# Antibody Fv substitutions against an HDIG domain-containing metalloprotein

The target is an HDIG domain-containing metalloprotein from Eubacteriales: MTVEKKLFHVIDDHLLHEKHPSAYLNEISVLPKFEKYPFNMLLDLKKTEQDPFHHPEGDVWNHTMLVIDEAAKRKMESVNPKVFMWAALLHDIGKPAATKLRRGK

The starting Fv (numbered sequentially per chain, with H: for heavy, L: for light and no prefix for the target): VH: EVQLVESGGGLVQPGGSLRLSCAASGFTFSDYNMVWVRQAPGKGLEWVAFINRDGSSTYYADTMKGRFTISRDNSKNTLYLQMNSLRAEDTAVYYCTRSVLSIFSLDVWGQGTLVTVSS VL: DIQMTQSPSSLSASVGDRVTITCSASSSVPGVYWYQQKPGKSPKPWIYRTSNLESGVPSRFSGSGSGTDFTLTISSLQPEDFATYYCQHTFVYEYTFGQGTKVEIK

Every structure and outcome here comes from computational prediction, with nothing measured.

## L:Ser28 to His, L:Arg49 to Gly, L:Tyr93 to Phe

Histidine in place of L:Ser28, glycine in place of L:Arg49 and phenylalanine in place of L:Tyr93 are together predicted to be severely damaging. In the starting design, L:Ser28 and L:Arg49 only graze Leu31 and Glu27 respectively, while L:Tyr93 in CDR-L3 lies against Val10 and hydrogen-bonds to Asp13. Phenylalanine lacks tyrosine's hydrogen-bonding hydroxyl, but the mutant cannot be placed reliably, so the cause stays open.

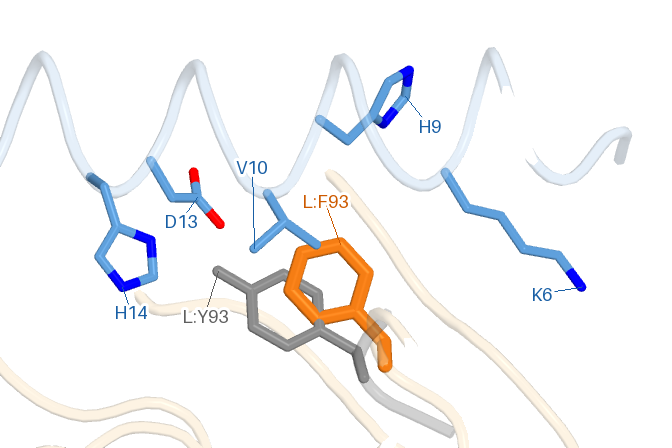
Phenylalanine (orange) in place of L:Tyr93 (gray), overlaid on the earlier pose, with target residues including Val10 and Asp13 in blue. Only one of the repeated predictions is pictured each time, with dashes for its possible hydrogen bonds; the discussion ignores those that don't recur across predictions.

## H:Asp54 to Glu, L:Pro30 to Leu, L:Val92 to Ala

With glutamate in place of H:Asp54, leucine in place of L:Pro30 and alanine in place of L:Val92, the predicted effect is advantageous. The longer H:Glu54 in CDR-H2 gains packing and a hydrogen bond with His17, despite approaching the negative Asp13. L:Leu30 in CDR-L1 keeps Leu31 and adds Glu27, while L:Ala92 keeps Lys6 but loses Leu7 and Val10. Their contributions cannot be separated, and all three carry forward into the best design so far.

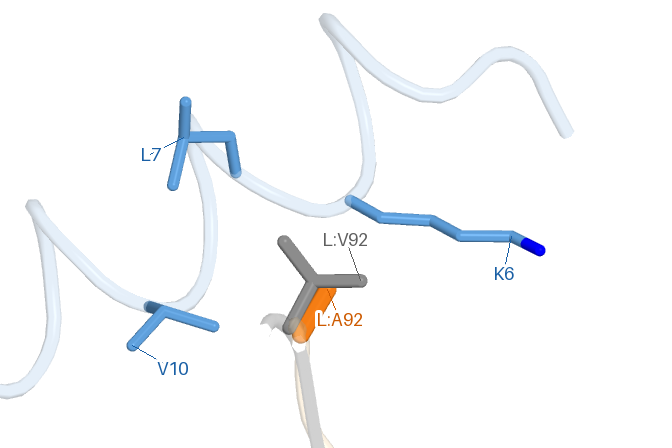
Alanine in place of L:Val92, with Lys6, Leu7 and Val10.

## L:Glu94 to Tyr

Tyrosine in place of L:Glu94 is predicted to be damaging. This CDR-L3 glutamate forms a salt bridge with Lys6. Tyrosine still touches the lysine and hydrogen-bonds to it, which suggests that the negative charge is what matters.

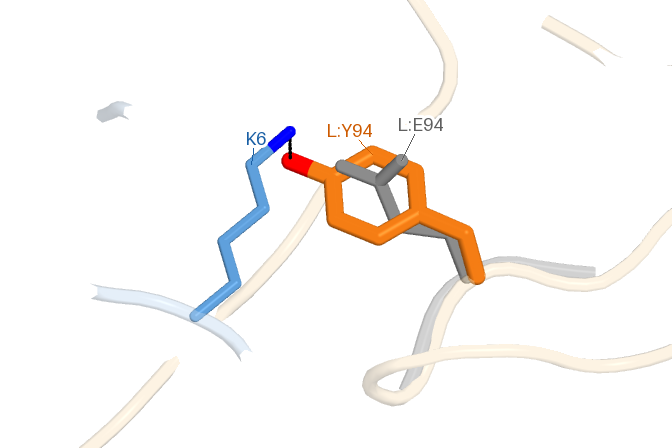
Tyrosine in place of L:Glu94, with Lys6.

## H:Asn33 to Asp, H:Phe104 to Tyr, L:Leu30 to Pro

Combining aspartate in place of H:Asn33, tyrosine in place of H:Phe104 and proline in place of L:Leu30 is modelled as damaging. H:Tyr104 in CDR-H3 preserves the packing against Val10, His14 and Tyr24 and adds a hydrogen bond to His14. L:Pro30 still meets Glu27 and Leu31, and neither residue at H:33 steadily touches the target. These contacts do not explain the loss.

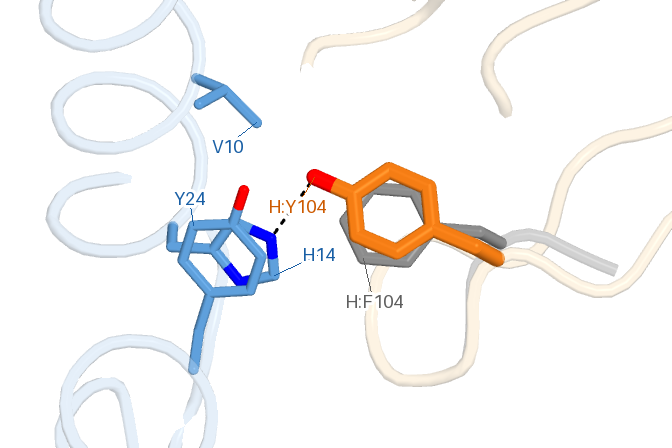
Tyrosine in place of H:Phe104, with Val10, His14 and Tyr24.

## H:Phe104 to Glu

Glutamate in place of H:Phe104 is predicted to be tolerated, with little change, and is not kept. The ring rests against Val10, His14 and Tyr24, whereas glutamate only brushes Val10 and Tyr24. That aromatic packing apparently contributes less than its size suggests.

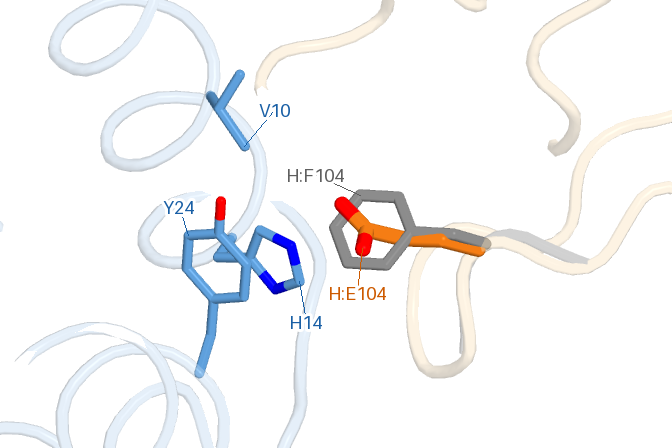
Glutamate in place of H:Phe104, with Val10, His14 and Tyr24.

## H:Asn52 to Pro

Proline in place of H:Asn52 comes out as damaging in the prediction. This CDR-H2 position loses its faint contact with Asp13, which instead gains a hydrogen bond from H:Asn33 and a salt bridge from H:Arg53. Those gains do not account for the decline; perhaps proline's rigid backbone distorts the loop.

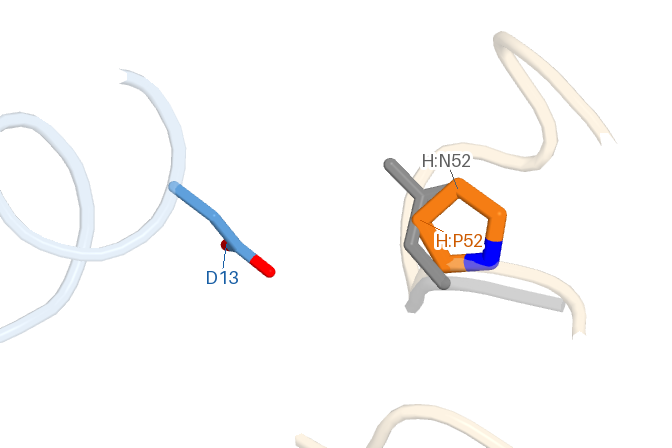
Proline in place of H:Asn52, with Asp13.

## H:Leu101 to Ile

Isoleucine in place of H:Leu101 is predicted to be severely damaging. The CDR-H3 leucine nestles against Asp13, His14 and Glu18, while the mutant has no dependable binding mode. Since the two are isomers, shape probably matters: isoleucine branches closer to the backbone.

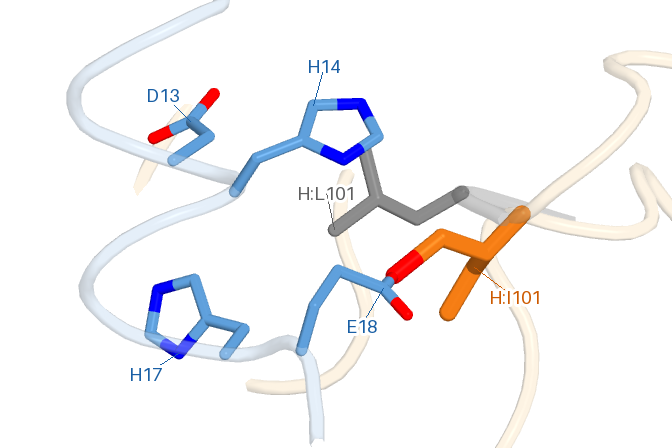
Isoleucine in place of H:Leu101, with Asp13, His14, His17 and Glu18.

## H:Arg53 to Asn, H:Phe104 to Ile, L:Leu30 to Ala

Asparagine in place of H:Arg53, isoleucine in place of H:Phe104 and alanine in place of L:Leu30 make a combination predicted to be highly damaging. Shorter side chains could forfeit H:Arg53's packing against His17 and L:Leu30's against Glu27 and Leu31. The modelled complex is too uncertain to confirm either.

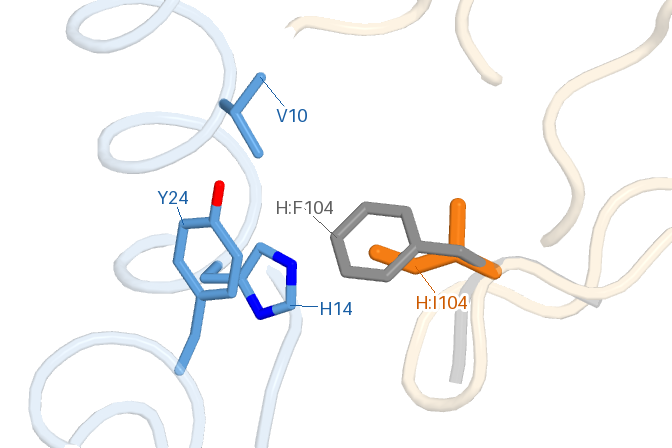
Isoleucine in place of H:Phe104, overlaid on the earlier pose, with Val10, His14 and Tyr24.

## L:Leu30 to Phe, L:Phe91 to Leu, L:Glu94 to Pro

For phenylalanine in place of L:Leu30, leucine in place of L:Phe91 and proline in place of L:Glu94, the predicted effect is severely damaging. In the best design so far, L:Phe91 in CDR-L3 covers Val3, Leu7, Leu31 and Lys33, a largely hydrophobic patch. Leucine may cover it less well, and proline cannot form the Lys6 salt bridge, but no trustworthy arrangement emerges to check.

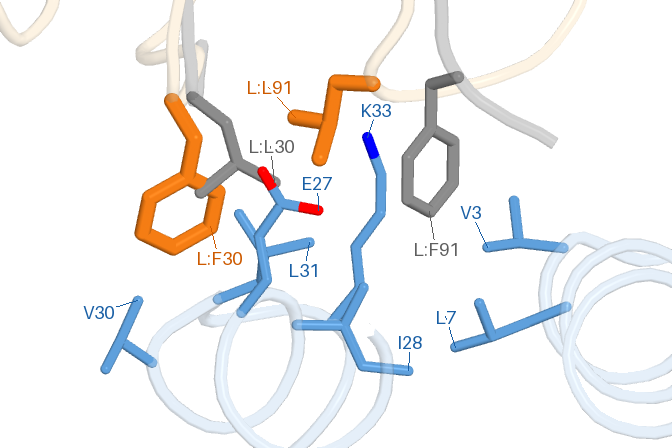
Phenylalanine in place of L:Leu30 and leucine in place of L:Phe91, overlaid on the earlier pose near Leu7, Glu27, Leu31 and Lys33.

## H:Arg53 to Lys, H:Leu101 to Gln, L:Tyr93 to Phe

Lysine in place of H:Arg53, glutamine in place of H:Leu101 and phenylalanine in place of L:Tyr93 are jointly predicted to be very damaging. The mutant's placement is unreliable. Replacing the leucine beside His14 is a plausible cause, given the isoleucine result, though losing L:Tyr93's hydrogen bond to Asp13 could contribute.

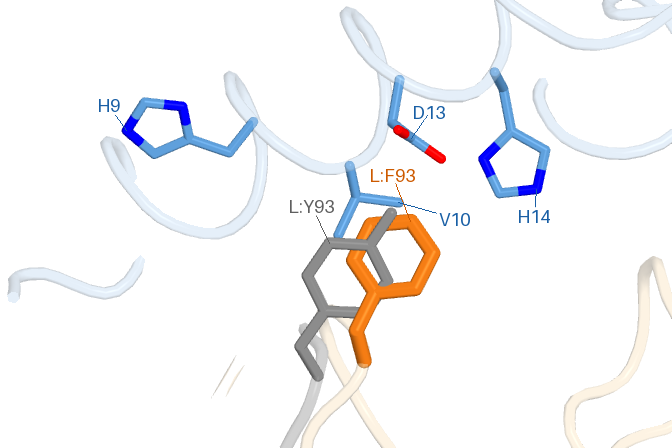
Phenylalanine in place of L:Tyr93, with His9, Val10, Asp13 and His14.

## H:Arg53 to Met, H:Ser56 to Arg, L:Leu30 to Val

Putting methionine in place of H:Arg53, arginine in place of H:Ser56 and valine in place of L:Leu30 is predicted to be damaging. H:Met53 retains His17, and L:Val30 retains Glu27 and Leu31. Where serine has no stable contact, H:Arg56 brings a positive charge near Lys82, so repulsion may play a part.

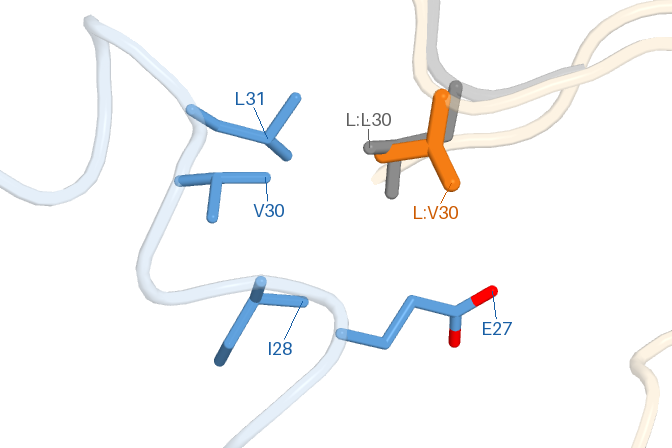
Valine in place of L:Leu30, with Glu27, Ile28, Val30 and Leu31.

## H:Phe104 to Asp

Aspartate in place of H:Phe104 is tolerated in the prediction, roughly matching the best design so far without replacing it. Of the ring's contacts, only a graze of Tyr24 remains. As with glutamate, the ring looks dispensable.

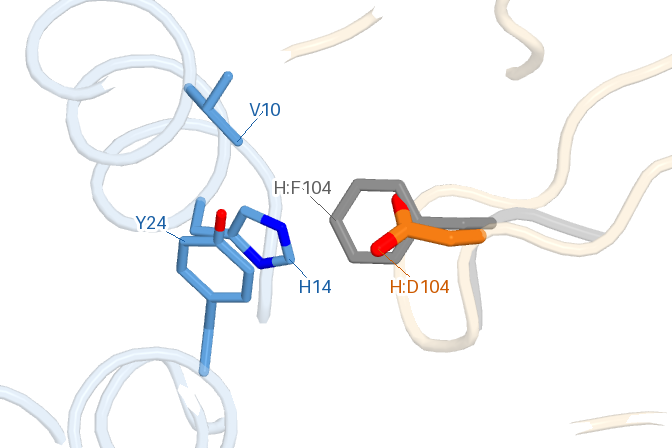
Aspartate in place of H:Phe104, with Val10, His14 and Tyr24.

## H:Ile103 to Thr

Threonine in place of H:Ile103 is predicted to be advantageous and carries forward. Neither residue steadily touches the target, so direct contacts offer no explanation. A smaller, more polar side chain might help CDR-H3 settle into its binding shape.

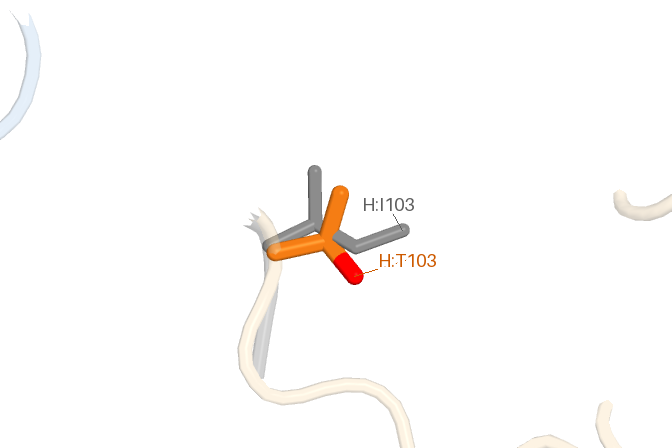
Threonine in place of H:Ile103, with no target residue near enough to draw.

## H:Leu101 to Gly

With glycine in place of H:Leu101, the computed effect is severely damaging. The backbone hydrogen bond to His14 survives, but the packing against Asp13, His14 and Glu18 disappears, and a gained contact between L:Phe91 and Val3 does not compensate. The leucine side chain itself appears to be needed.

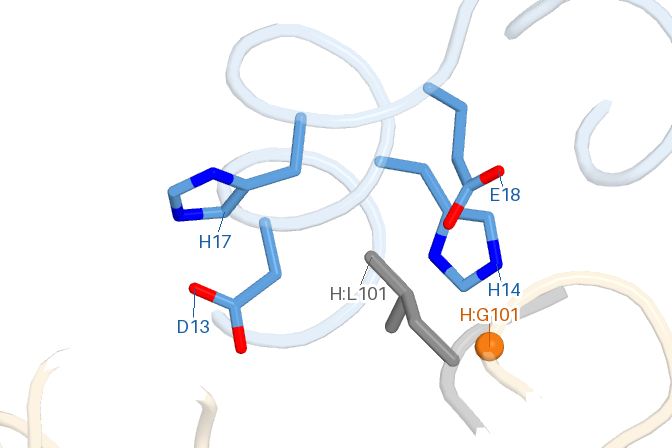
Glycine in place of H:Leu101, with Asp13, His14, His17 and Glu18.

## H:Ser57 to Tyr

Tyrosine in place of H:Ser57 is predicted to be advantageous and is kept. The CDR-H2 serine hardly reaches His9, whereas tyrosine lies along His9, Asp12 and Asp13 and hydrogen-bonds to Asp12. A broad ring with a polar tip seems well suited to this polar helix surface.

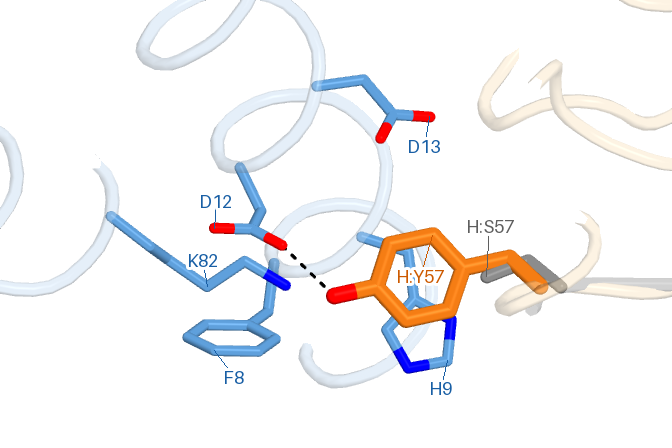
Tyrosine in place of H:Ser57, with target residues including His9, Asp12 and Asp13.

## The final design and what the target wants

The overall best design carries H:Glu54, H:Tyr57, H:Thr103, L:Leu30 and L:Ala92: VH: EVQLVESGGGLVQPGGSLRLSCAASGFTFSDYNMVWVRQAPGKGLEWVAFINREGSYTYYADTMKGRFTISRDNSKNTLYLQMNSLRAEDTAVYYCTRSVLSTFSLDVWGQGTLVTVSS VL: DIQMTQSPSSLSASVGDRVTITCSASSSVLGVYWYQQKPGKSPKPWIYRTSNLESGVPSRFSGSGSGTDFTLTISSLQPEDFATYYCQHTFAYEYTFGQGTKVEIK

It is predicted to be far better than the start, with moderate confidence in the interface.

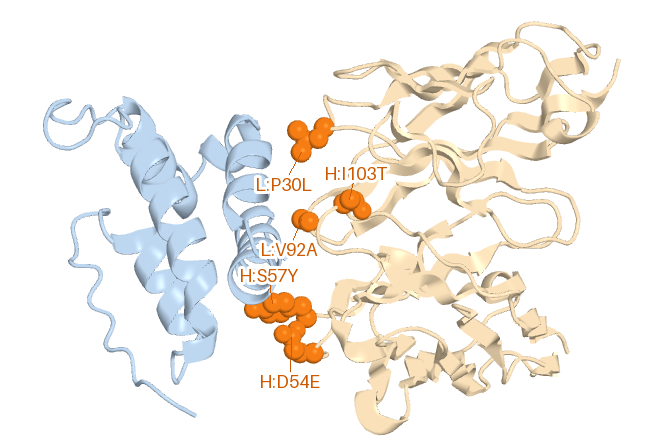
The final complex, with the target pale blue, the binder pale orange and side chains changed from the start as orange spheres.

The predictions favor a binder that follows the target's largely helical stretch from Lys6 to Glu18. Single substitutions support leucine at H:101 against His14, tyrosine at H:57 reaching Asp12, a negative charge at L:94 for Lys6 and, indirectly, threonine at H:103. H:104 is more forgiving and accepts either acidic residue.

Evidence from combined substitutions is weaker. It favors tyrosine at L:93 for Asp13, phenylalanine at L:91 and leucine at L:30 around Leu31, alanine at L:92, and arginine at H:53 with glutamate at H:54 beside His17.

The predictions argue against reshaping or removing the H:Leu101 side chain, losing the Lys6 salt bridge, placing proline at H:52 and, more tentatively, adding positive charge near Lys82.